# Side-chain changes in an antibody Fv against SdhE

This site on the FAD assembly factor SdhE poses a mixed chemical problem. A stretch crowded with arginines sits beside a helix with exposed methionine and alanines, and aspartates lie around both. A binder has to accommodate positive, greasy and negative surfaces within one footprint.

Target sequence: MDERLDPTDLGRLRWRCRRGLLENDLFVERFFRDHEATITKRQAQGLMALMDLPDNDLLDLLLGRRELQGELDRPEVHEVLAQMRRPTLPASA

Starting Fv: VH: QVQLVQSGAEVKKPGASVKVSCKASGYTLESYMEHWVRQAPGQGLEWMGYIWSKFDFKKYNEKFKGKATMTSDTSASTAYMELSSLRSDDTAVYYCARDSERSQSMPYWGQGTTVTVSS VL: DIVMTQSPSTLSASVGDRVTITCKASQSVSDRLAWYQQKPGKAPKLLISDGSTLQSGVPSRFSGSGSGTEFTLTISSLQPDDFATYFCQQYKHAPFTFGQGTKLEIK

Modelled complex:
Amino acid sequence: MDERLDPTDLGRLRWRCRRGLLENDLFVERFFRDHEATITKRQAQGLMALMDLPDNDLLDLLLGRRELQGELDRPEVHEVLAQMRRPTLPASA
Amino acid sequence: QVQLVQSGAEVKKPGASVKVSCKASGYTLESYMEHWVRQAPGQGLEWMGYIWSKFDFKKYNEKFKGKATMTSDTSASTAYMELSSLRSDDTAVYYCARDSERSQSMPYWGQGTTVTVSS
Amino acid sequence: DIVMTQSPSTLSASVGDRVTITCKASQSVSDRLAWYQQKPGKAPKLLISDGSTLQSGVPSRFSGSGSGTEFTLTISSLQPDDFATYFCQQYKHAPFTFGQGTKLEIK
Repeated sequence: MDERLDPTDLGRLRWRCRRGLLENDLFVERFFRDHEATITKRQAQGLMALMDLPDNDLLDLLLGRRELQGELDRPEVHEVLAQMRRPTLPASA
Repeated sequence: QVQLVQSGAEVKKPGASVKVSCKASGYTLESYMEHWVRQAPGQGLEWMGYIWSKFDFKKYNEKFKGKATMTSDTSASTAYMELSSLRSDDTAVYYCARDSERSQSMPYWGQGTTVTVSS
Repeated sequence: DIVMTQSPSTLSASVGDRVTITCKASQSVSDRLAWYQQKPGKAPKLLISDGSTLQSGVPSRFSGSGSGTEFTLTISSLQPDDFATYFCQQYKHAPFTFGQGTKLEIK
């Protein structure tokens, strides 16, 4: 069952996702801007799995240079990666 | 007063398993990352993994996959680590630790649990 | 895995000395580095986080500097209580590896 995050948990998640590489941080910031009001526990799990990657590996995935493999090839990770890649125009606020 | 209190020392034979507990007080267990770190006699510190119970999320050091299993019981405010198929080189002190609010540095540590594996 | 290499492995110094311990990372960890102090039979104690942020309750004679791949822990005036082993740890990428440790012996 997917639960929505309360503001405290959302804040902690956002802090844990800070990368320090500008390109990655821009993707992460956009993801939170577009989705933070609706982030679910499942999406948080997918996001945390991606955030454990080295910066260059994450960037390759975000830019579409590579696809998910191995233990990352899970539905919740695919969902978040697709959202971070932004294959369509973002919805208006 | 954040406190982490671990279970007592264990002496085990090779092939057995052991489950170390880490009882948290002064904070909500599920809202923080609980790390496990081991230290073999006379050796340095080795990061084993973390669990973030709020999200049922675990990250293991690949070295310990298949050896260690991290779990939690949030109603008991307790994190657990089980070591399976014990060998003599699993003899070590095992620590639990909690991360900080804004980083994955570890300001709070349990007292450690000595696991001794001998025949 | 990011390898953390500390130097020196053992350091002998007198009370009042200025002491430095270095930590090199095999790749950039930006500022995601901590320093810990460990005394025999005790759990590690966090001294410095994020390369240079002093943990609450840690004496001001401890300081950290550096970023990227090279970091330094400095004790400006060594006290008898500072006899311990010191570890750096990176937390930029899992596994969150520690350096091998520096044993500080006070004479």

All structures and binding outcomes here were computed from a model of the interface, not measured. Each round was built on, and compared with, the best design so far, called the incumbent. Numbering is sequential along each chain.

## Round 1: heavy-chain M33→Y and light-chain K92→E

Heavy-chain M33 lay against target R16, while light-chain K92 hydrogen-bonded to the backbone of target R19 and formed a salt bridge with target D55. With tyrosine and glutamate in their places, predicted binding deteriorated sharply.

No reliable bound arrangement emerged. Glutamate facing target D55 would plausibly turn attraction into repulsion, although the bulkier tyrosine may also have contributed.

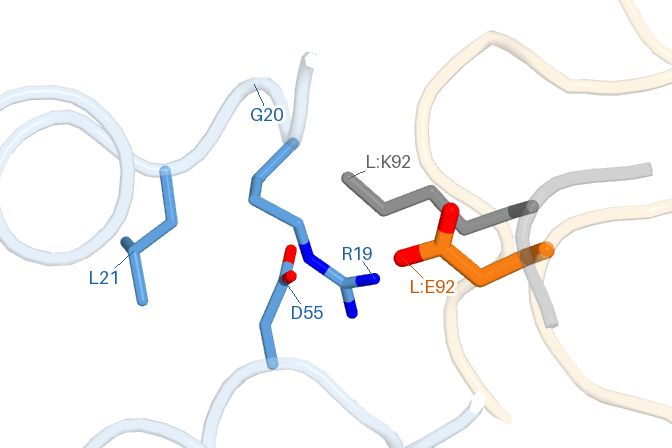
Light-chain K92→E, with the old side chain in gray, the new one in orange, and target R19, G20, L21 and D55 in blue. The close-ups each come from a single predicted structure, whose polar contacts are dashed; a bond that most other predictions lack is treated as absent in the text.

## Round 2: heavy-chain W52→I

In CDR-H2, heavy-chain W52 touched target R12, R16 and M48. With isoleucine in place, modelled binding fell steeply.

The variant could not be placed confidently on the target. A broad indole can cover arginine and methionine side chains together, and a short, branched residue probably could not span that surface.

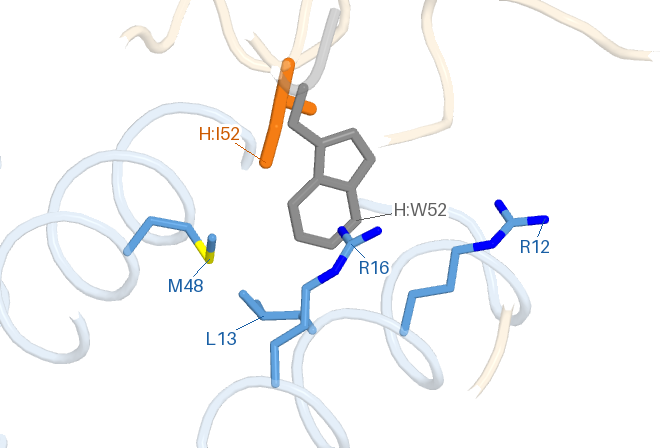
Heavy-chain W52→I with target R12, L13, R16 and M48.

## Round 3: heavy-chain D99→N and light-chain H93→W

Heavy-chain D99 formed salt bridges with target R12 and R16. Light-chain H93 hydrogen-bonded to the backbone of target L53 and rested against target P54. In the asparagine and tryptophan variant, predicted binding was weaker than in the incumbent.

The new geometry was uncertain. Losing the negative charge, adding bulk near the proline, or both could have been responsible.

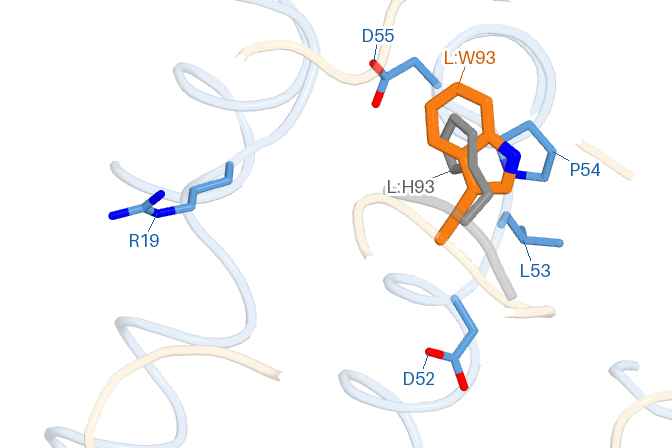
Light-chain H93→W with target R19, D52, L53, P54 and D55.

## Round 4: heavy-chain S100→R

Arginine replaced heavy-chain S100, a CDR-H3 residue that made a backbone hydrogen bond with target R16. The computed outcome was a decline in binding.

No dependable structure showed why. A long, positive side chain may simply have been hard to accommodate near the target's arginines.

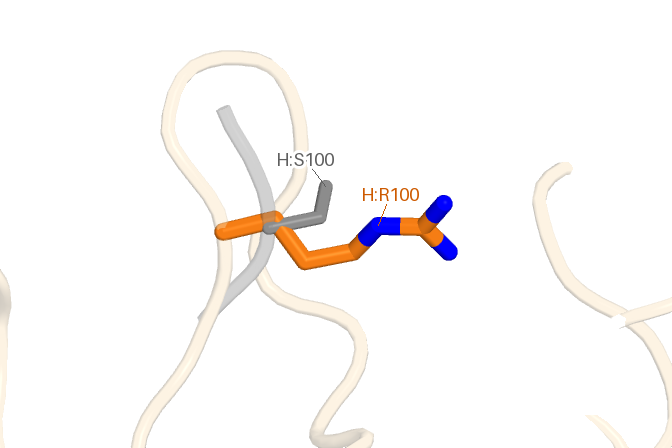
Heavy-chain S100→R, with no target residue close enough to be drawn.

## Round 5: heavy-chain Y32→F and light-chain H93→E

Heavy-chain Y32 leaned on target R12, and light-chain H93 met target L53 and P54. Predicted affinity after the changes to phenylalanine and glutamate stood about level, and the starting design remained the incumbent.

Phenylalanine kept the arginine contact. Glutamate still touched the proline but lost the backbone hydrogen bond, while heavy-chain F57 gained contact with target D52. Neither that bond nor the tyrosine hydroxyl seemed essential, though opposing effects could have cancelled.

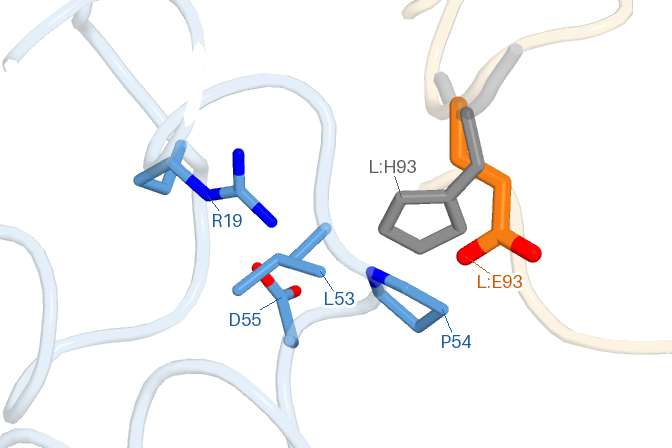
Light-chain H93→E with target R19, L53, P54 and D55.

## Round 6: light-chain R32→F and H93→Q

Light-chain R32, in CDR-L1, hydrogen-bonded to the backbone of target R18, and light-chain H93, in CDR-L3, contacted target L53 and P54. In silico, phenylalanine and glutamine together were expected to raise affinity greatly. Both were carried forward.

Phenylalanine settled against target R18 and R19, while glutamine kept only the proline contact. A neutral ring can lie along arginines without repelling them, which is a plausible explanation, but this round did not separate the changes.

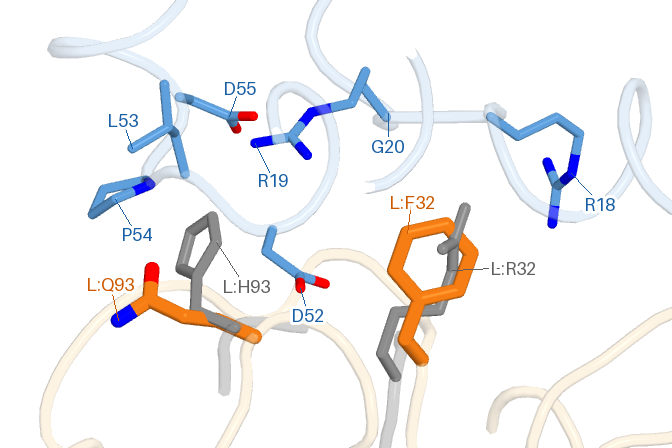
Light-chain R32→F and H93→Q with target residues including R18, R19, L53 and P54.

## Round 7: heavy-chain D99→Y and light-chain K92→R

Heavy-chain D99 now paired with target R12. Light-chain K92 bridged to target D55 and bonded to the backbone of target R19, close to that arginine's positive charge. Relative to the incumbent, predicted binding deteriorated severely with tyrosine and arginine substituted.

Arginine preserved the lysine's interactions, but tyrosine only grazed target R12, and contacts elsewhere with target R12, W15 and R18 disappeared. Despite some gains in CDR-H2, replacing the small acid with a large ring may have disturbed the fit. Neither change was tested alone.

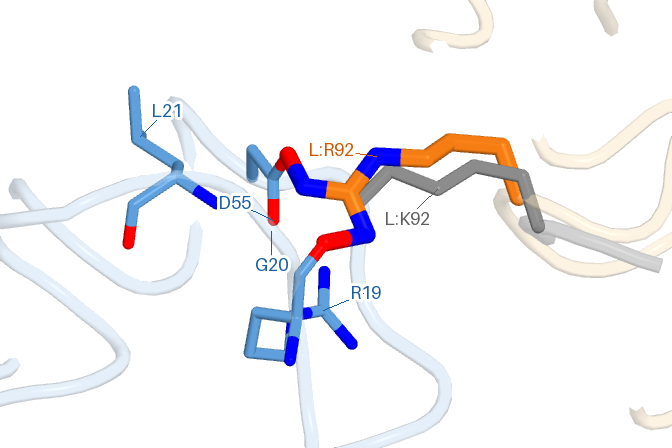
Light-chain K92→R with target R19, G20, L21 and D55.

## Round 8: light-chain F32→T

Light-chain F32 lay along target R18 and R19. With threonine there, computed binding fell a long way.

Threonine made no lasting target contact. Since it is also neutral, avoiding positive charge was apparently not enough: the ring's reach and surface probably mattered.

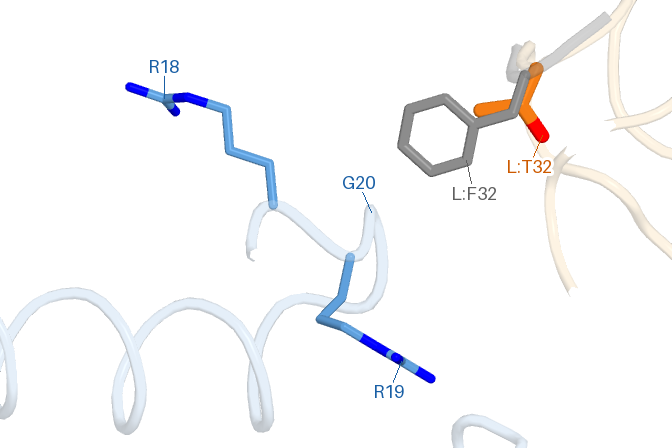
Light-chain F32→T with target R18, R19 and G20.

## Round 9: heavy-chain Q104→S

Heavy-chain Q104, in CDR-H3, touched target R16. The serine variant was predicted to bind about as strongly as the incumbent and was not kept.

The shorter side chain hardly reached the arginine, suggesting that this contact contributed little.

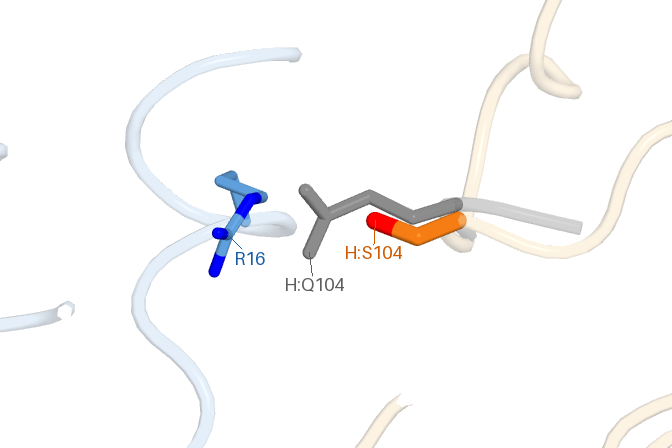
Heavy-chain Q104→S with target R16.

## Round 10: heavy-chain R102→I

Isoleucine replaced heavy-chain R102, which rested against target W15. The modelled outcome was essentially no change in binding, so arginine stayed.

Isoleucine met the same tryptophan. The contact probably relied on hydrocarbon surface, which either residue can supply, more than on charge.

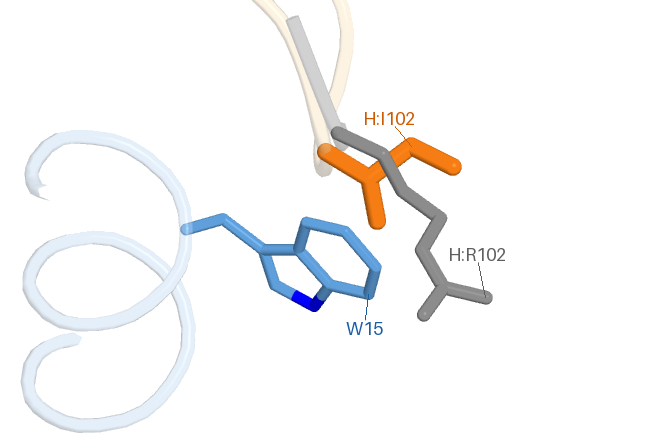
Heavy-chain R102→I with target W15.

## Round 11: heavy-chain F57→H

Heavy-chain F57, in CDR-H2, covered target M48 and A49. Predicted affinity after the change to histidine stood above the incumbent's, and this variant took over.

Histidine retained the methionine contact and added a hydrogen bond to target D52. Heavy-chain Y50 also came against target M48 as heavy-chain F55 left it. A polar ring likely suited this boundary between greasy and acidic surface.

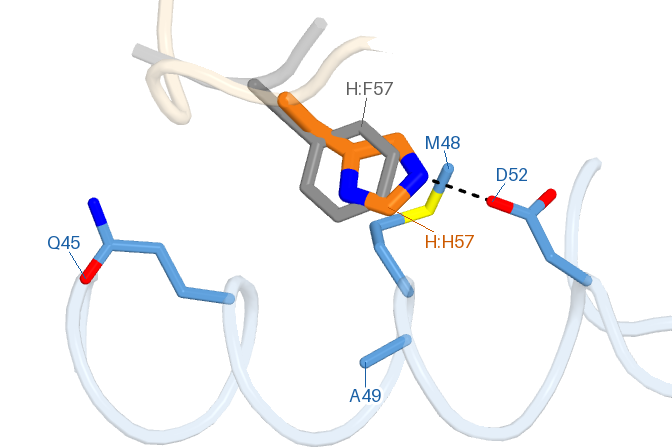
Heavy-chain F57→H with target Q45, M48, A49 and D52.

## Round 12: heavy-chain K54→D and light-chain F32→Q

Heavy-chain K54 formed a salt bridge with target D9, and light-chain F32 lay against target R19. Substituting aspartate and glutamine was expected to lower affinity.

Aspartate put like charges together at target D9, glutamine only brushed target R18 and R19, and heavy-chain D56 lost its salt bridge with target K41. Both changes could have contributed.

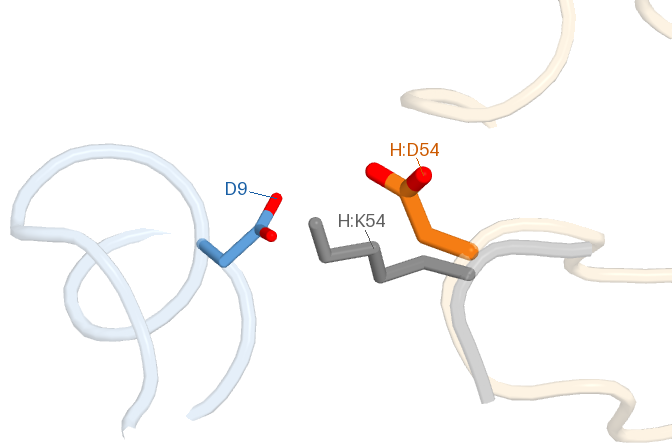
Heavy-chain K54→D with target D9.

## Round 13: heavy-chain E34→M

Heavy-chain E34, in CDR-H1, had no consistent contact with the target. With methionine, predicted binding persisted largely unchanged, and the incumbent stayed.

Methionine did not engage the target either. Other heavy-chain residues gained and lost polar contacts around target R12 and R16, apparently with little net effect.

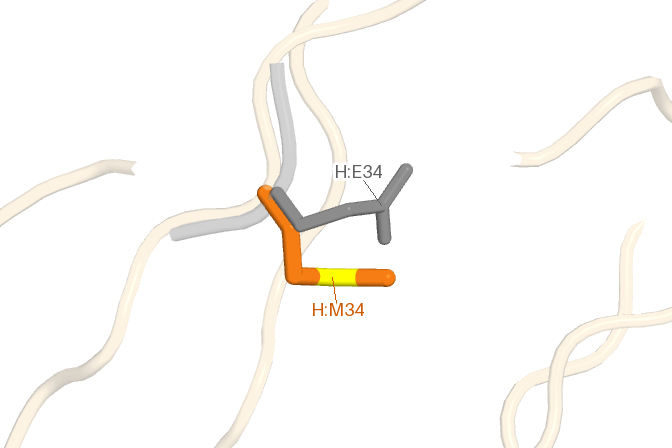
Heavy-chain E34→M, with no target residue near enough to be drawn.

## Round 14: heavy-chain Q104→Y

Heavy-chain Q104 still sat against target R16. With tyrosine in place, modelled binding stayed roughly level, so glutamine was retained.

The ring touched the same arginine while nearby contacts shuffled. Taken with the serine variant, this suggested a position tolerant of very different sizes.

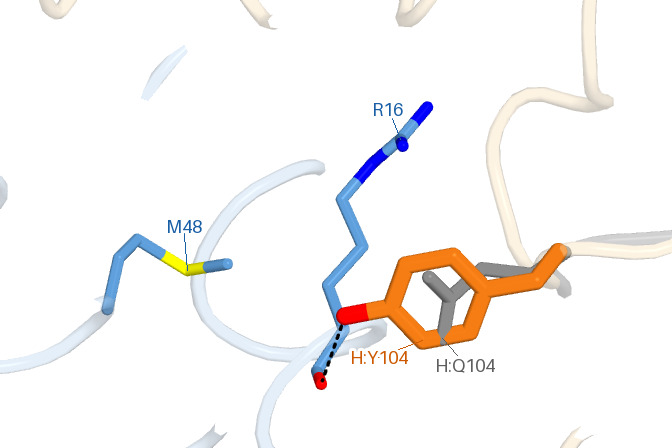
Heavy-chain Q104→Y with target R16 and M48.

## Round 15: light-chain Q93→Y

Light-chain Q93 rested on target P54. In the tyrosine variant, the predicted bond with the target was much weaker than in the incumbent.

Tyrosine kept that contact and also reached target D55, so the contacts did not explain the loss. A large ring may fit poorly here, which would agree with the tryptophan variant in round 3, although that carried another change.

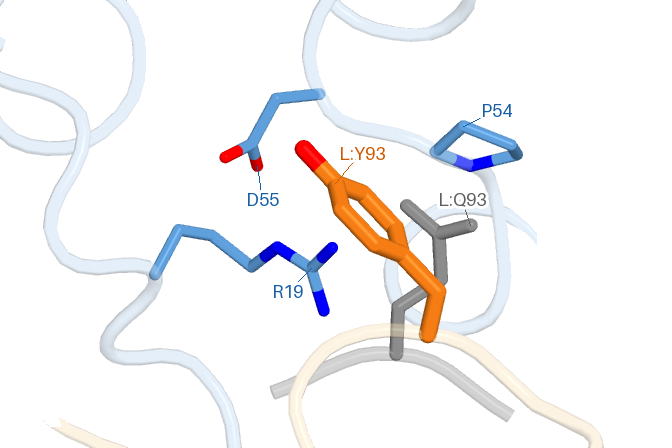
Light-chain Q93→Y with target R19, P54 and D55.

## Round 16: heavy-chain S31→K

Lysine replaced heavy-chain S31, which had a hydrogen bond to target D9 and a backbone hydrogen bond with target R12. The computed outcome for binding was no appreciable change, and serine stayed.

Lysine kept the backbone bond and formed salt bridges with target D6 and D9. The cost of stripping water from these charges may have offset their attraction.

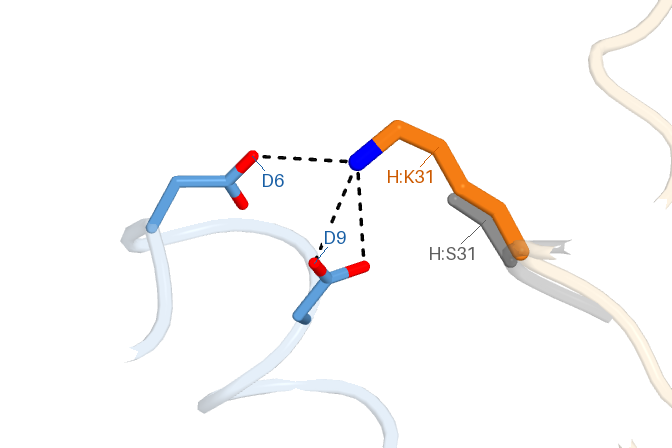
Heavy-chain S31→K with target D6 and D9.

## Round 17: heavy-chain Y50→F

Heavy-chain Y50 touched target M48 and hydrogen-bonded to target D52. Predicted affinity after removal of its hydroxyl stood about level with that of the incumbent, which was retained.

Phenylalanine only skimmed the aspartate. Either the hydrogen bond was worth little, or shifts elsewhere compensated, including a new salt bridge between light-chain D31 and target R18.

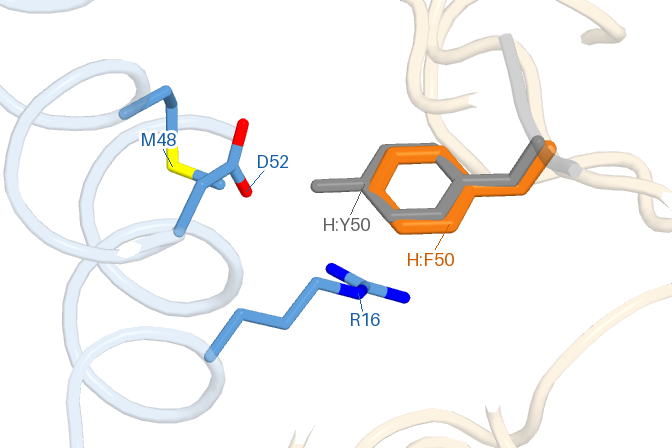
Heavy-chain Y50→F with target R16, M48 and D52.

## Round 18: light-chain A94→K

Light-chain A94, in CDR-L3, made no persistent target contact. In silico, lysine there was expected to raise affinity, and the change was kept.

Lysine reached target D52 and formed a salt bridge, while heavy-chain Y50 settled against that aspartate and heavy-chain H57 gained contact with target A49. Length and positive charge probably let an idle position join the polar network around this acid.

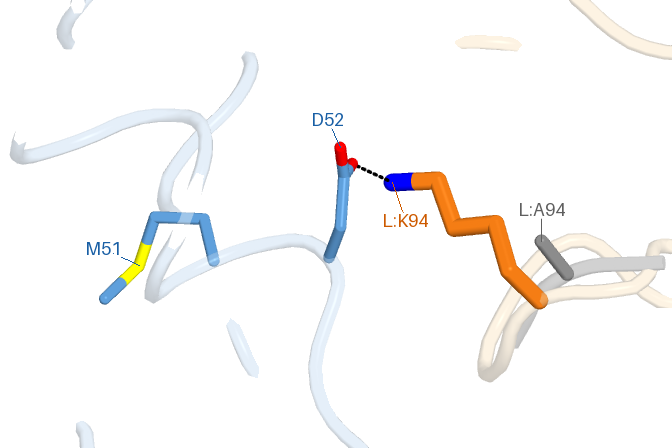
Light-chain A94→K with target M51 and D52.

## The resulting design

The best design overall combined heavy-chain F57→H with light-chain R32→F, H93→Q and A94→K. Its predicted binding was far better than that of the starting Fv, and its interface was modelled with confidence.

Final Fv: VH: QVQLVQSGAEVKKPGASVKVSCKASGYTLESYMEHWVRQAPGQGLEWMGYIWSKFDHKKYNEKFKGKATMTSDTSASTAYMELSSLRSDDTAVYYCARDSERSQSMPYWGQGTTVTVSS VL: DIVMTQSPSTLSASVGDRVTITCKASQSVSDFLAWYQQKPGKAPKLLISDGSTLQSGVPSRFSGSGSGTEFTLTISSLQPDDFATYFCQQYKQKPFTFGQGTKLEIK

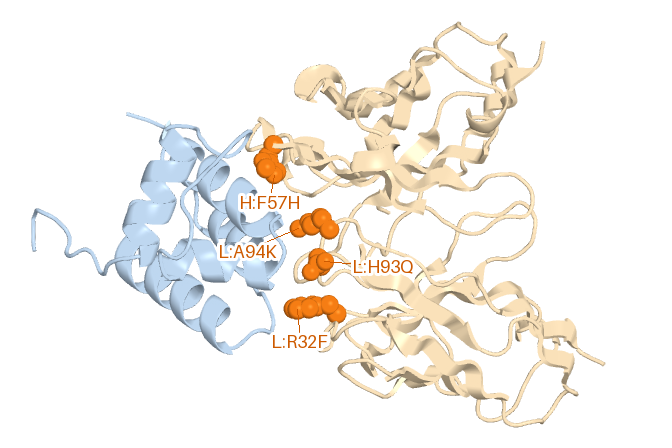
The whole final complex, with the target in pale blue, the binder in pale orange, and side chains that differ from the start as orange spheres.

## What SdhE wants from a binder

The predictions favor aromatic surface against the target's arginines: heavy-chain W52 across target R12, R16 and M48, and light-chain F32 along target R18 and R19. Around target D52, they favor a hydrogen-bonding ring at heavy-chain 57 and a long, positive side chain at light-chain 94. They also support keeping heavy-chain K54 opposite target D9, heavy-chain D99 near target R12 and R16, and light-chain K92 opposite target D55, although those positions were only changed alongside others.

Heavy-chain 31, 34, 50, 102 and 104 tolerated the changes tried, and extra contacts did not always improve predicted binding. The predictions argue against shrinking the aromatic anchors, placing acids opposite the target's aspartates, putting arginine at heavy-chain 100, or introducing a large aromatic ring at light-chain 93, where a moderately sized polar side chain is favored.